Biochemist: How does an antibody grip a helical surface crowded with carboxylates, which give up their water reluctantly? That is the problem at this site on bacterial nitrogen regulatory protein P-II.

The target sequence is: MKLLVFVLNKEEFLEDVLEAYVEAGVAGATLLDSEGMGRFLAYEVPLFAGFKEFMKGNKPYNKTIISVIKNDDIISRVKTLVDKVVGGLENPGTGIMFTIPVDWATGLVPEDEEV

The starting antibody Fv is: VH: EVQLQESGPGLVKPSETLSLTCTVSGFPLEIYAISWVRQPPGKGLEWLGVMITNILALYNSVFKSRLTISKDNSKNQVSLKLSSVTAADTAVYYCARKDHAPGTFQYWGQGTLVTVSS VL: DIVLTQSPDSLAVSLGERATINCRASESLYYYGSNKLHWFQQKPGQPPKLLIYRASNRASGIPDRFSGSGSRTDFTLTISSLQAEDVAVYYCHQYRLFLSTFGGGTKVEIK

In silico complex, binder last:
């Protein structure tokens, strides 16, 4: 059982990413409004104003999508589908995706294992 | 190479059930949503519904009471059943795959004409 | 339910001239920085072919003379220099969260 975290820097992909989650069989997810340190420094601190040029593709907003997932096959499908949605997860400025182990959880929606 | 192909009877009698199959190849059906779209002769495109997972389907509200879409990943097939048909259900029926990059229908079948007639 | 209204219903344009097709949505299609409006071309006896996705992006293999513009509720497909092979019916299309709607179509002919 793992927590899947996706920090999406390009908000234009948000709904397409959520479609990919449903297609992969993710039973539920939570969306968080978030802001990266690089954006905060580039826009809020004058000393870092030159950093804005490196942030052009990641500009104002990111969304963090969190989901507790039992079935590792769902995680693999999410990675594959989201990679296609965003045109490559490895591309600079797209975001990051990672998992961490979850020892215990309650309140989970049953997963669709047949996806 | 991605392919979709519709098949089924070309003639269906009024009040009966129209049954069609979309057979797919060149991609894993389990991770793609497949929609059914129809086109009455000389008219526009009508979206009927989508099969998203093995158990999750969504339907156009106009057809929801008569329409069932299902899939069988082991056979690479998505099925359409439309009950209680009338002459208004005469159309070319297409299946289409939503592609993740454009976020819409990149690949279509060739379509199959279904005529509802006595 | 989203309604897409296309205008005109049909359009006759001389070869090499500009064709302009409009699509109006009953509500905004702009969600999280993206317009969920697409354009399809359909020739007789063929399935629809994707031209433009997310209002302004040309699909692979689509010639430069096709362009899309607009946002929210008002969208335009432009053919900058009409060719004989562009005679077809053009549909605007909304796809969002698995739900889909088509416009009524615009038939483009050579004058």
């Amino acid at each position: 059982m793992k927590l899947l975290v996706f920090v999406l820097n390009k908000e234009e992909f948000l709904e397409d990413v959520l479609e990919a989650y449903v297609e992969a069989g993710v039973a539920g997810a939570t969306l968080l409004d978030s802001e990266g340190m690089g954006r905060f420094l580039a826009y809020e601190v004058p000393l870092f104003a030159g950093f804005k040029e490196f942030m052009k593709g990641n500009k104002p907003y990111n969304k963090t999508i969190i989901s507790v997932i039992k079935n590792d096959d769902i995680i693999s499908r999410v990675k594959t589908l989201v990679d296609k949605v965003v045109g490559g997860l490895e591309n600079p400025g797209t975001g990051i995706m990672f998992t961490i182990p979850v020892d215990w959880a309650t309140g989970l929606v049953p997963e669709d294992e047949e996806v | 190479e991605v392919q979709l192909q519709e098949s089924g009877p070309g003639l269906v009698k009024p009040s009966e059930t129209l049954s069609l199959t979309c057979t797919v190849s060149g991609f894993p059906l389990e991770i793609y949503a497949i929609s059914w779209v129809r086109q009455p002769p000389g008219k526009g495109l009508e979206w009927l519904g989508v099969m998203i997972t093995n158990i999750l389907a969504l339907y156009n509200s106009v057809f929801k009471s008569r329409l069932t879409i299902s899939k069988d990943n082991s056979k690479n097939q998505v099925s359409l059943k439309l009950s209680s048909v009338t002459a208004a259900d005469t159309a070319v029926y297409y299946c289409a795959r939503k592609d993740h990059a454009p976020g819409t229908f990149q690949y279509w079948g060739q379509g199959t004409l279904v005529t509802v007639s006595s | 339910d989203i309604v897409l209204t296309q205008s005109p219903d049909s359009l006759a344009v001389s070869l090499g001239e500009r064709a302009t097709i409009n699509c109006r949505a009953s509500e905004s299609l702009y969600y999280y920085g993206s317009n969920k409006l697409h354009w399809f071309q359909q020739k007789p006896g063929q399935p629809p072919k994707l031209l433009i996705y997310r209002a302004s992006n040309r699909a692979s293999g689509i010639p430069d003379r096709f362009s899309g513009s607009g946002s929210r509720t008002d969208f335009t497909l432009t053919i900058s220099s009409l060719q004989a092979e562009d005679v077809a019916v053009y549909y605007c299309h909304q796809y969002r969260l698995f739900l889909s709607t088509f416009g009524g179509g615009t038939k483009v002919e050579i004058k």

Structural biologist: The structures and binding effects here are all computed, with nothing measured. Numbering runs sequentially along each chain. I label antibody residues heavy or light; the others belong to the target.

Biochemist: With heavy Ile55→Val and light Ser34→Arg, would you call the result a stronger or weaker binder?

Structural biologist: Heavy Ile55 rests against Asp112, and light Ser34 against Glu12. The prediction is stronger. Heavy Val55 keeps its contact, while light Arg34 touches Glu12 and Phe13 and forms a salt bridge with Asp16. That charge pair probably helps, though the edits aren't separated. Both enter the baseline, our best design so far.

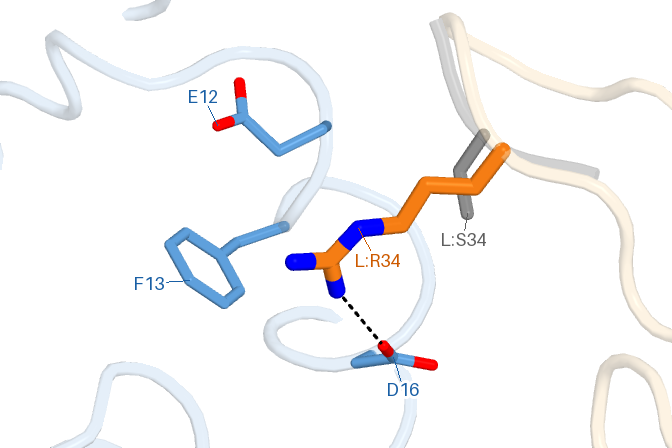
Light Ser34→Arg beside target Glu12, Phe13 and Asp16, with the old side chain gray, the new one orange and target residues blue. In every panel, a dashed line is a polar contact in that particular model; the description keeps to bonds found in a majority of the models.

Biochemist: I'm deciding whether to order heavy Thr53→Leu with light Arg96→Ser. Does it bind better or worse than the baseline?

Structural biologist: Heavy Thr53 touches Val115, and light Arg96 pairs with Glu15. Predicted binding is far worse. The complex can't be modelled reliably, so losing that salt bridge is only a plausible cause.

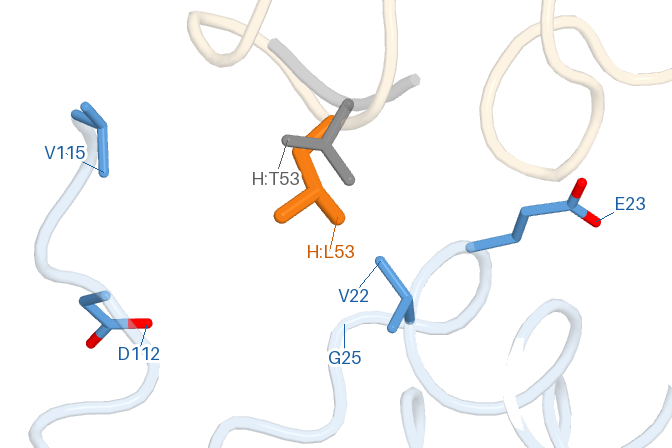
Heavy Thr53→Leu with target Val22, Glu23, Gly25, Asp112 and Val115.

Biochemist: How does binding shift, if at all, with heavy Leu56→Tyr and light Tyr32→Trp?

Structural biologist: Heavy Leu56 grazes Val22, while light Tyr32 lies against Glu11, Leu14 and Glu15. Modelled binding shifts downward. Heavy Tyr56 finds no lasting partner, light Trp32 trades Glu11 for Lys63, and light Tyr31 leaves Glu15. Either larger side chain may fit poorly.

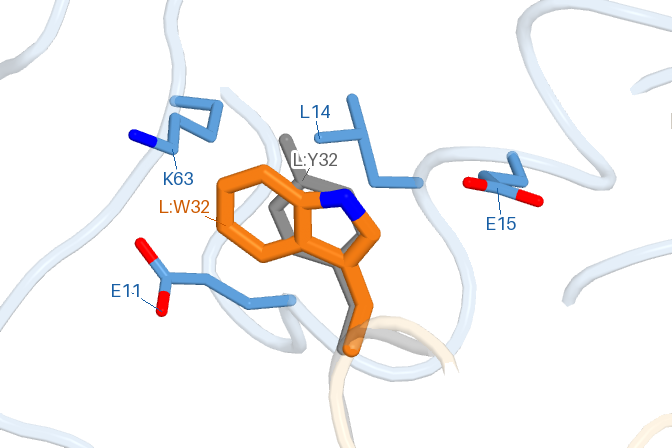
Light Tyr32→Trp with target Glu11, Leu14, Glu15 and Lys63.

Biochemist: Would switching to heavy Tyr32→Phe with light Phe98→Arg improve our hit?

Structural biologist: Heavy Tyr32 hydrogen-bonds to Lys84, and light Phe98 covers Glu19, Val22 and Glu23. No, a large predicted setback, with no trustworthy binding geometry. Despite the nearby acids, arginine may be a poor substitute for a ring against valine, but the heavy-chain hydroxyl is gone too.

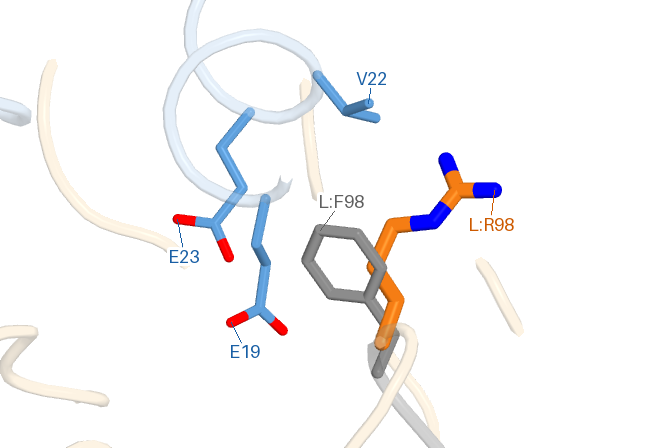
Light Phe98→Arg with target Glu19, Val22 and Glu23.

Biochemist: Would light Leu99→Ile make a stronger or weaker binder?

Structural biologist: Light Leu99 has no persistent target contact. Neither; predicted binding is comparable. Isoleucine also stays uninvolved, although heavy Thr53 gains a hydrogen bond to Asp112. The baseline stays.

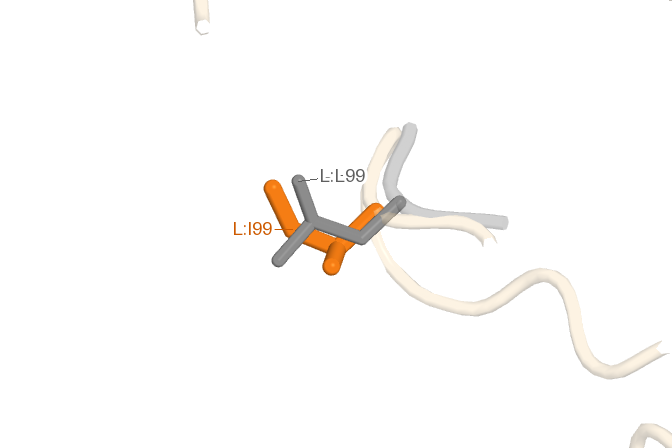
Light Leu99→Ile, with no target residue near enough to draw.

Biochemist: If I order heavy Asn54→Glu with light Leu97→Phe, should I expect better or worse binding?

Structural biologist: Heavy Asn54 touches Glu114 and Val115, and light Leu97 makes a backbone hydrogen bond to Glu19. Better; computed binding improves. Light Phe97 keeps that bond and spreads over Glu15, Leu18 and Glu19. Heavy Glu54 disengages, and heavy Tyr32 loses its bond to Lys84. The ring's packing on leucine and the glutamates' carbon stems plausibly outweighs those losses. Both edits carry forward.

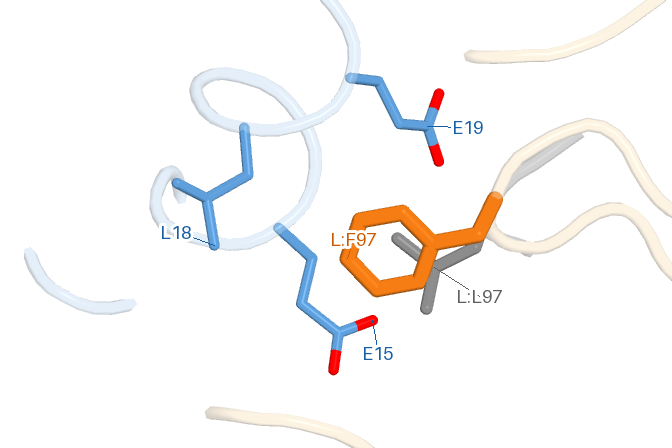
Light Leu97→Phe with target Glu15, Leu18 and Glu19.

Biochemist: Can you tell me how binding shifts with heavy Ile52→Phe and light Tyr32→Ala?

Structural biologist: Heavy Ile52 meets Glu23, and light Tyr32 covers Glu11, Leu14 and Glu15. It shifts downward in the prediction. Heavy Phe52 adds Val22, but light Ala32 reaches only Glu11 and Glu12. Losing the ring's cover may cost more than new hydrogen bonds elsewhere repay, though the heavy edit could also hurt.

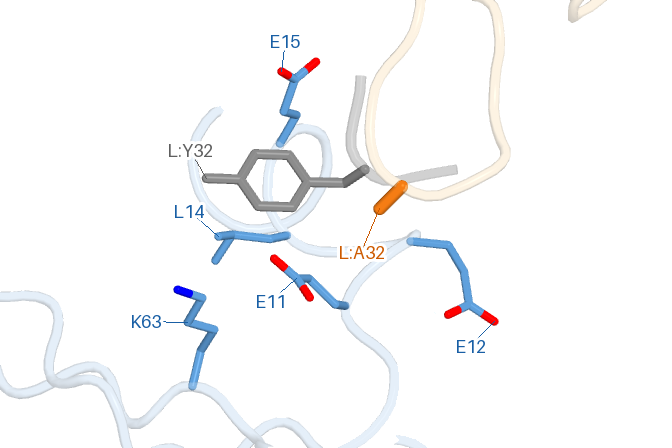
Light Tyr32→Ala with target Glu11, Glu12, Leu14, Glu15 and Lys63.

Biochemist: Would light Tyr32→Lys with light Lys36→Arg improve on the baseline?

Structural biologist: That tyrosine has the same partners, and light Lys36 bridges to Glu15 and Asp16. No, it's a predicted lateral change, and isn't kept. Light Lys32 pairs with Glu11, and light Arg36 adds Glu19 to the existing bridges. The new charge pairs may just offset the lost aromatic packing.

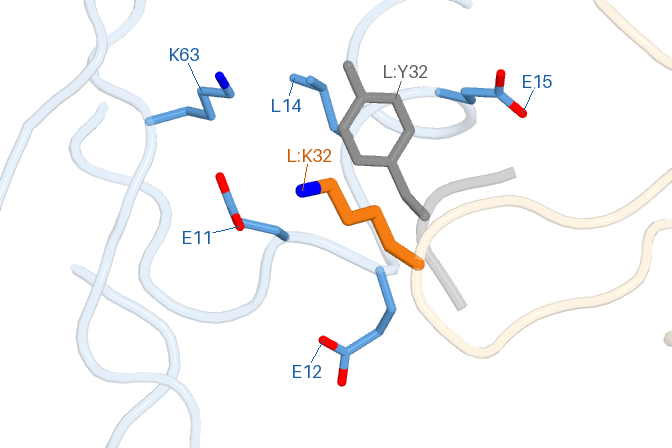
Light Tyr32→Lys with target Glu11, Glu12, Leu14, Glu15 and Lys63.

Biochemist: With heavy Pro102→Val, is the result stronger or weaker?

Structural biologist: Heavy Pro102, in CDR-H3, makes no sustained target contact. The design is predicted stronger and becomes the baseline. Valine doesn't engage either, but heavy His100 now presses against Glu23, and light Tyr95 hydrogen-bonds to Glu19. Removing proline's backbone constraint may let these residues settle better.

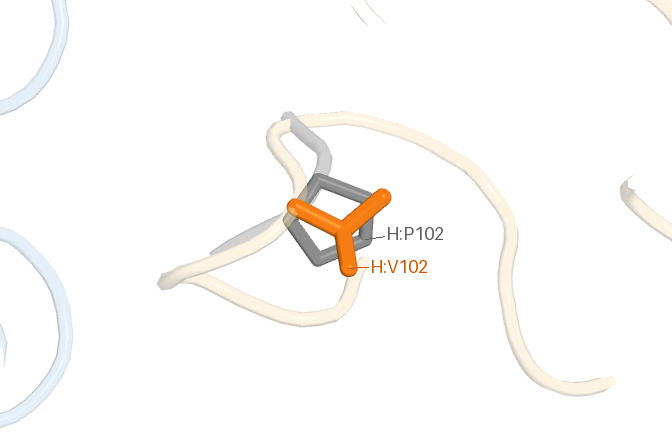
Heavy Pro102→Val, with no target residue near enough to draw.

Biochemist: Suppose I order heavy Ile31→Val with light Lys36→His. Better or worse?

Structural biologist: Heavy Ile31 sits against Arg77 and Leu81, and light Lys36 pairs with Glu15 and Asp16. Worse; expected binding drops. Heavy Val31 keeps both partners, whereas light His36 only brushes Glu15. Histidine is shorter and mostly neutral, so the lost bridges are the likely cause, even with light Arg54 picking up Asp16.

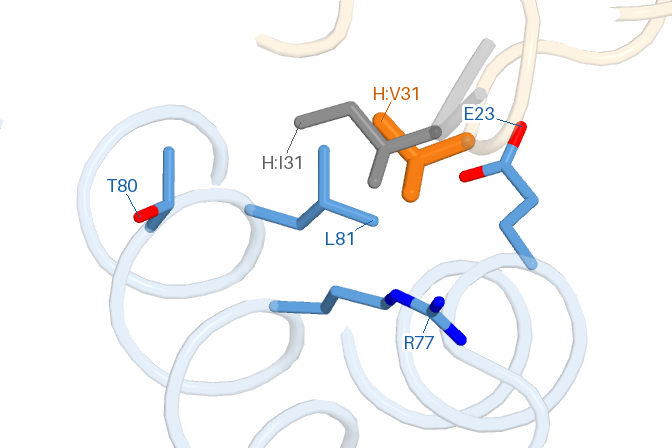
Heavy Ile31→Val with target Glu23, Arg77, Thr80 and Leu81.

Biochemist: Does binding shift at all with light Arg96→Tyr?

Structural biologist: Light Arg96, in CDR-L3, forms a salt bridge with Glu15. Computed binding shifts downward. Tyrosine still touches Glu15 but can't balance its charge, and light Lys36 loses its bridge to that acid too. This lone edit suggests that packing can't replace the positive charge here.

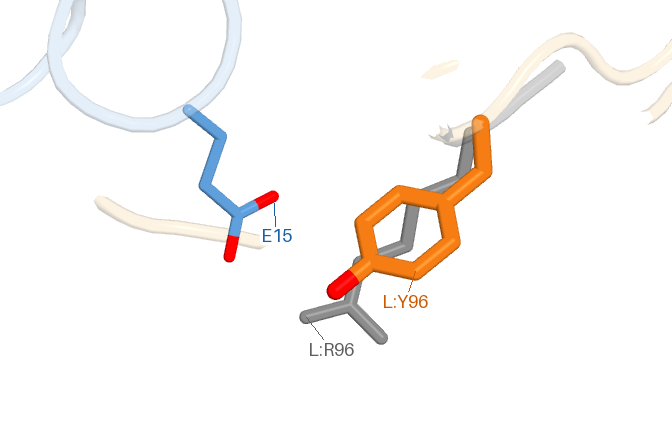
Light Arg96→Tyr with target Glu15.

Biochemist: Would swapping the baseline for heavy Ile52→Tyr improve our hit?

Structural biologist: Heavy Ile52, in CDR-H2, rests on Glu23. No, a predicted setback. Tyrosine moves to Val22, and light Tyr95 and light Phe98 lose contacts with Glu19, although heavy CDR-H1 gains some contacts. A ring here may displace the interface, which also fits the earlier phenylalanine design.

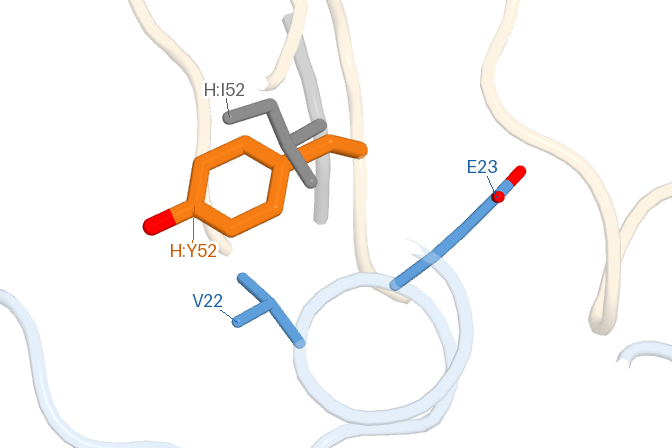
Heavy Ile52→Tyr with target Val22 and Glu23.

Biochemist: Would you call heavy Glu30→Arg with heavy Tyr32→Glu stronger or weaker?

Structural biologist: Heavy Glu30 pairs with Arg77, and heavy Tyr32 now just skims Lys84. Neither; modelled binding is comparable. Heavy Arg30 bridges to Glu114 and heavy Glu32 to Lys84, but they approach like charges, Arg77 and Glu23 respectively. Heavy His100 also loses Glu23. The gains and costs seem to cancel.

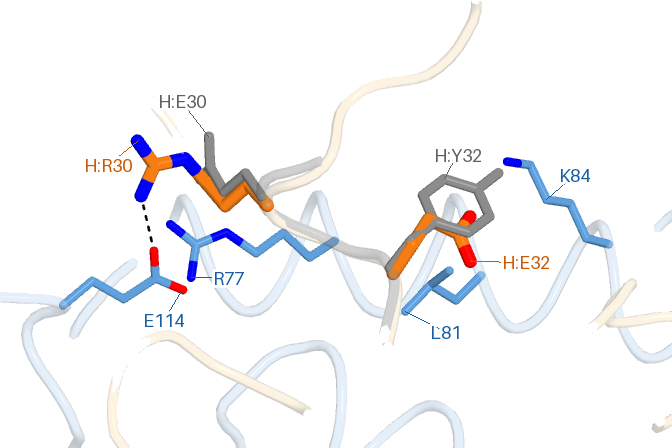
Heavy Glu30→Arg and heavy Tyr32→Glu with target Arg77, Leu81, Lys84 and Glu114.

Biochemist: I'm considering heavy Tyr32→Asn with light Tyr32→Phe. Does that bind better or worse?

Structural biologist: The heavy tyrosine skims Lys84, and the light one covers Glu11, Leu14 and Glu15. Neither, it's predicted about the same. Heavy Asn32 grazes Glu23, while light Phe32 keeps the tyrosine's partners, suggesting that this packing doesn't need the hydroxyl.

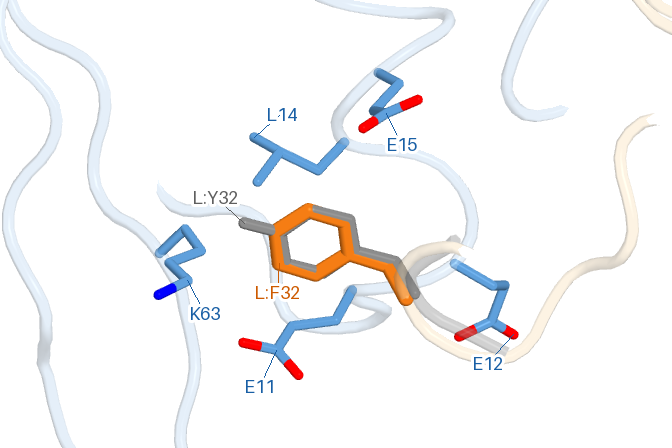
Light Tyr32→Phe with target Glu11, Glu12, Leu14, Glu15 and Lys63.

Biochemist: Which way, if any, does binding move with heavy Tyr32→Thr and light Arg96→Gly?

Structural biologist: These replace the faint Lys84 contact and a salt bridge to Glu15, respectively. Predicted binding moves downward. Heavy Thr32 has no stable partner, and light Gly96 scarcely reaches Glu15 and Glu19. The missing charge is the likelier cause, given the other replacements of light Arg96.

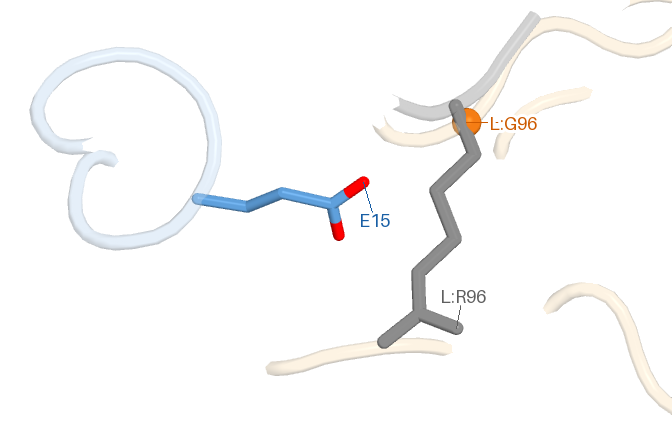
Light Arg96→Gly with target Glu15.

Biochemist: Would light Lys36→Tyr be an improvement?

Structural biologist: Light Lys36, in CDR-L1, bridges to Glu15 and Asp16. No, a setback in the prediction. Tyrosine makes only glancing contact with Glu12, Glu15 and Asp16. With histidine also faring worse and arginine holding level in their paired designs, this position appears to need a cation.

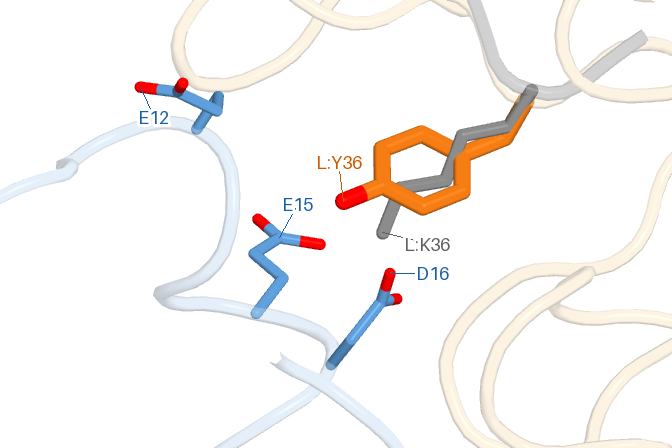
Light Lys36→Tyr with target Glu12, Glu15 and Asp16.

Biochemist: If light Tyr31→Arg were made, would the binder be stronger or weaker?

Structural biologist: Light Tyr31 leans on Glu15. Neither; expected binding is comparable. Arginine touches Glu15 without forming a salt bridge, and light Tyr95 loses its hydrogen bond to Glu19. Simply placing a cation near an acid apparently isn't enough.

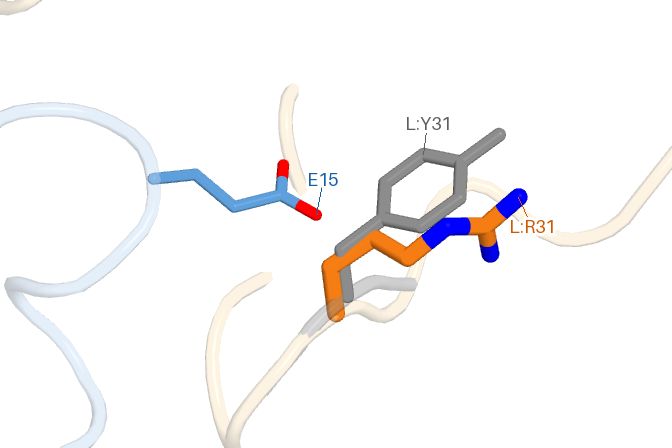
Light Tyr31→Arg with target Glu15.

Biochemist: Which design comes out best overall?

Structural biologist: The one carrying heavy Asn54→Glu, heavy Ile55→Val, heavy Pro102→Val, light Ser34→Arg and light Leu97→Phe. It is predicted to bind far better than the start, with a confidently modelled interface.

Its sequence is: VH: EVQLQESGPGLVKPSETLSLTCTVSGFPLEIYAISWVRQPPGKGLEWLGVMITEVLALYNSVFKSRLTISKDNSKNQVSLKLSSVTAADTAVYYCARKDHAVGTFQYWGQGTLVTVSS VL: DIVLTQSPDSLAVSLGERATINCRASESLYYYGRNKLHWFQQKPGQPPKLLIYRASNRASGIPDRFSGSGSRTDFTLTISSLQAEDVAVYYCHQYRFFLSTFGGGTKVEIK

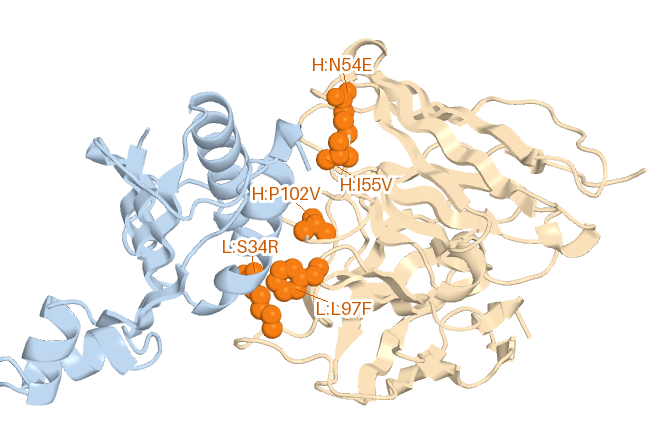
The whole final complex, with the target pale blue, the binder pale orange and side chains that differ from the start as orange spheres.

Biochemist: So what does this target want from a binder?

Structural biologist: The predictions favor cations that reach particular acids: light Arg34, Lys36 and Arg96 around target Glu15 and Asp16. They also favor rings along that helix, with light Phe97 over Leu18, light Phe98 over Val22, and tyrosine or phenylalanine at light position 32, although a design with lysine there holds level. Much of this evidence comes from paired edits.

On the heavy chain, they favor isoleucine at position 52 and valine over proline at 102. Heavy Glu30 and Ile31 meet target Arg77. Heavy Lys98 pairs with Glu19 and Glu23, and heavy His100 links Glu23 with Leu81, Lys84 and Val85, though no edit probes these two heavy residues.

The predictions argue against neutral residues at light 36 or 96 and rings at heavy 52, and less certainly against arginine at light 98 and alanine or tryptophan at light 32. Added charge shows no predicted benefit when it lacks a salt-bridge partner, sits beside a like charge or displaces useful packing.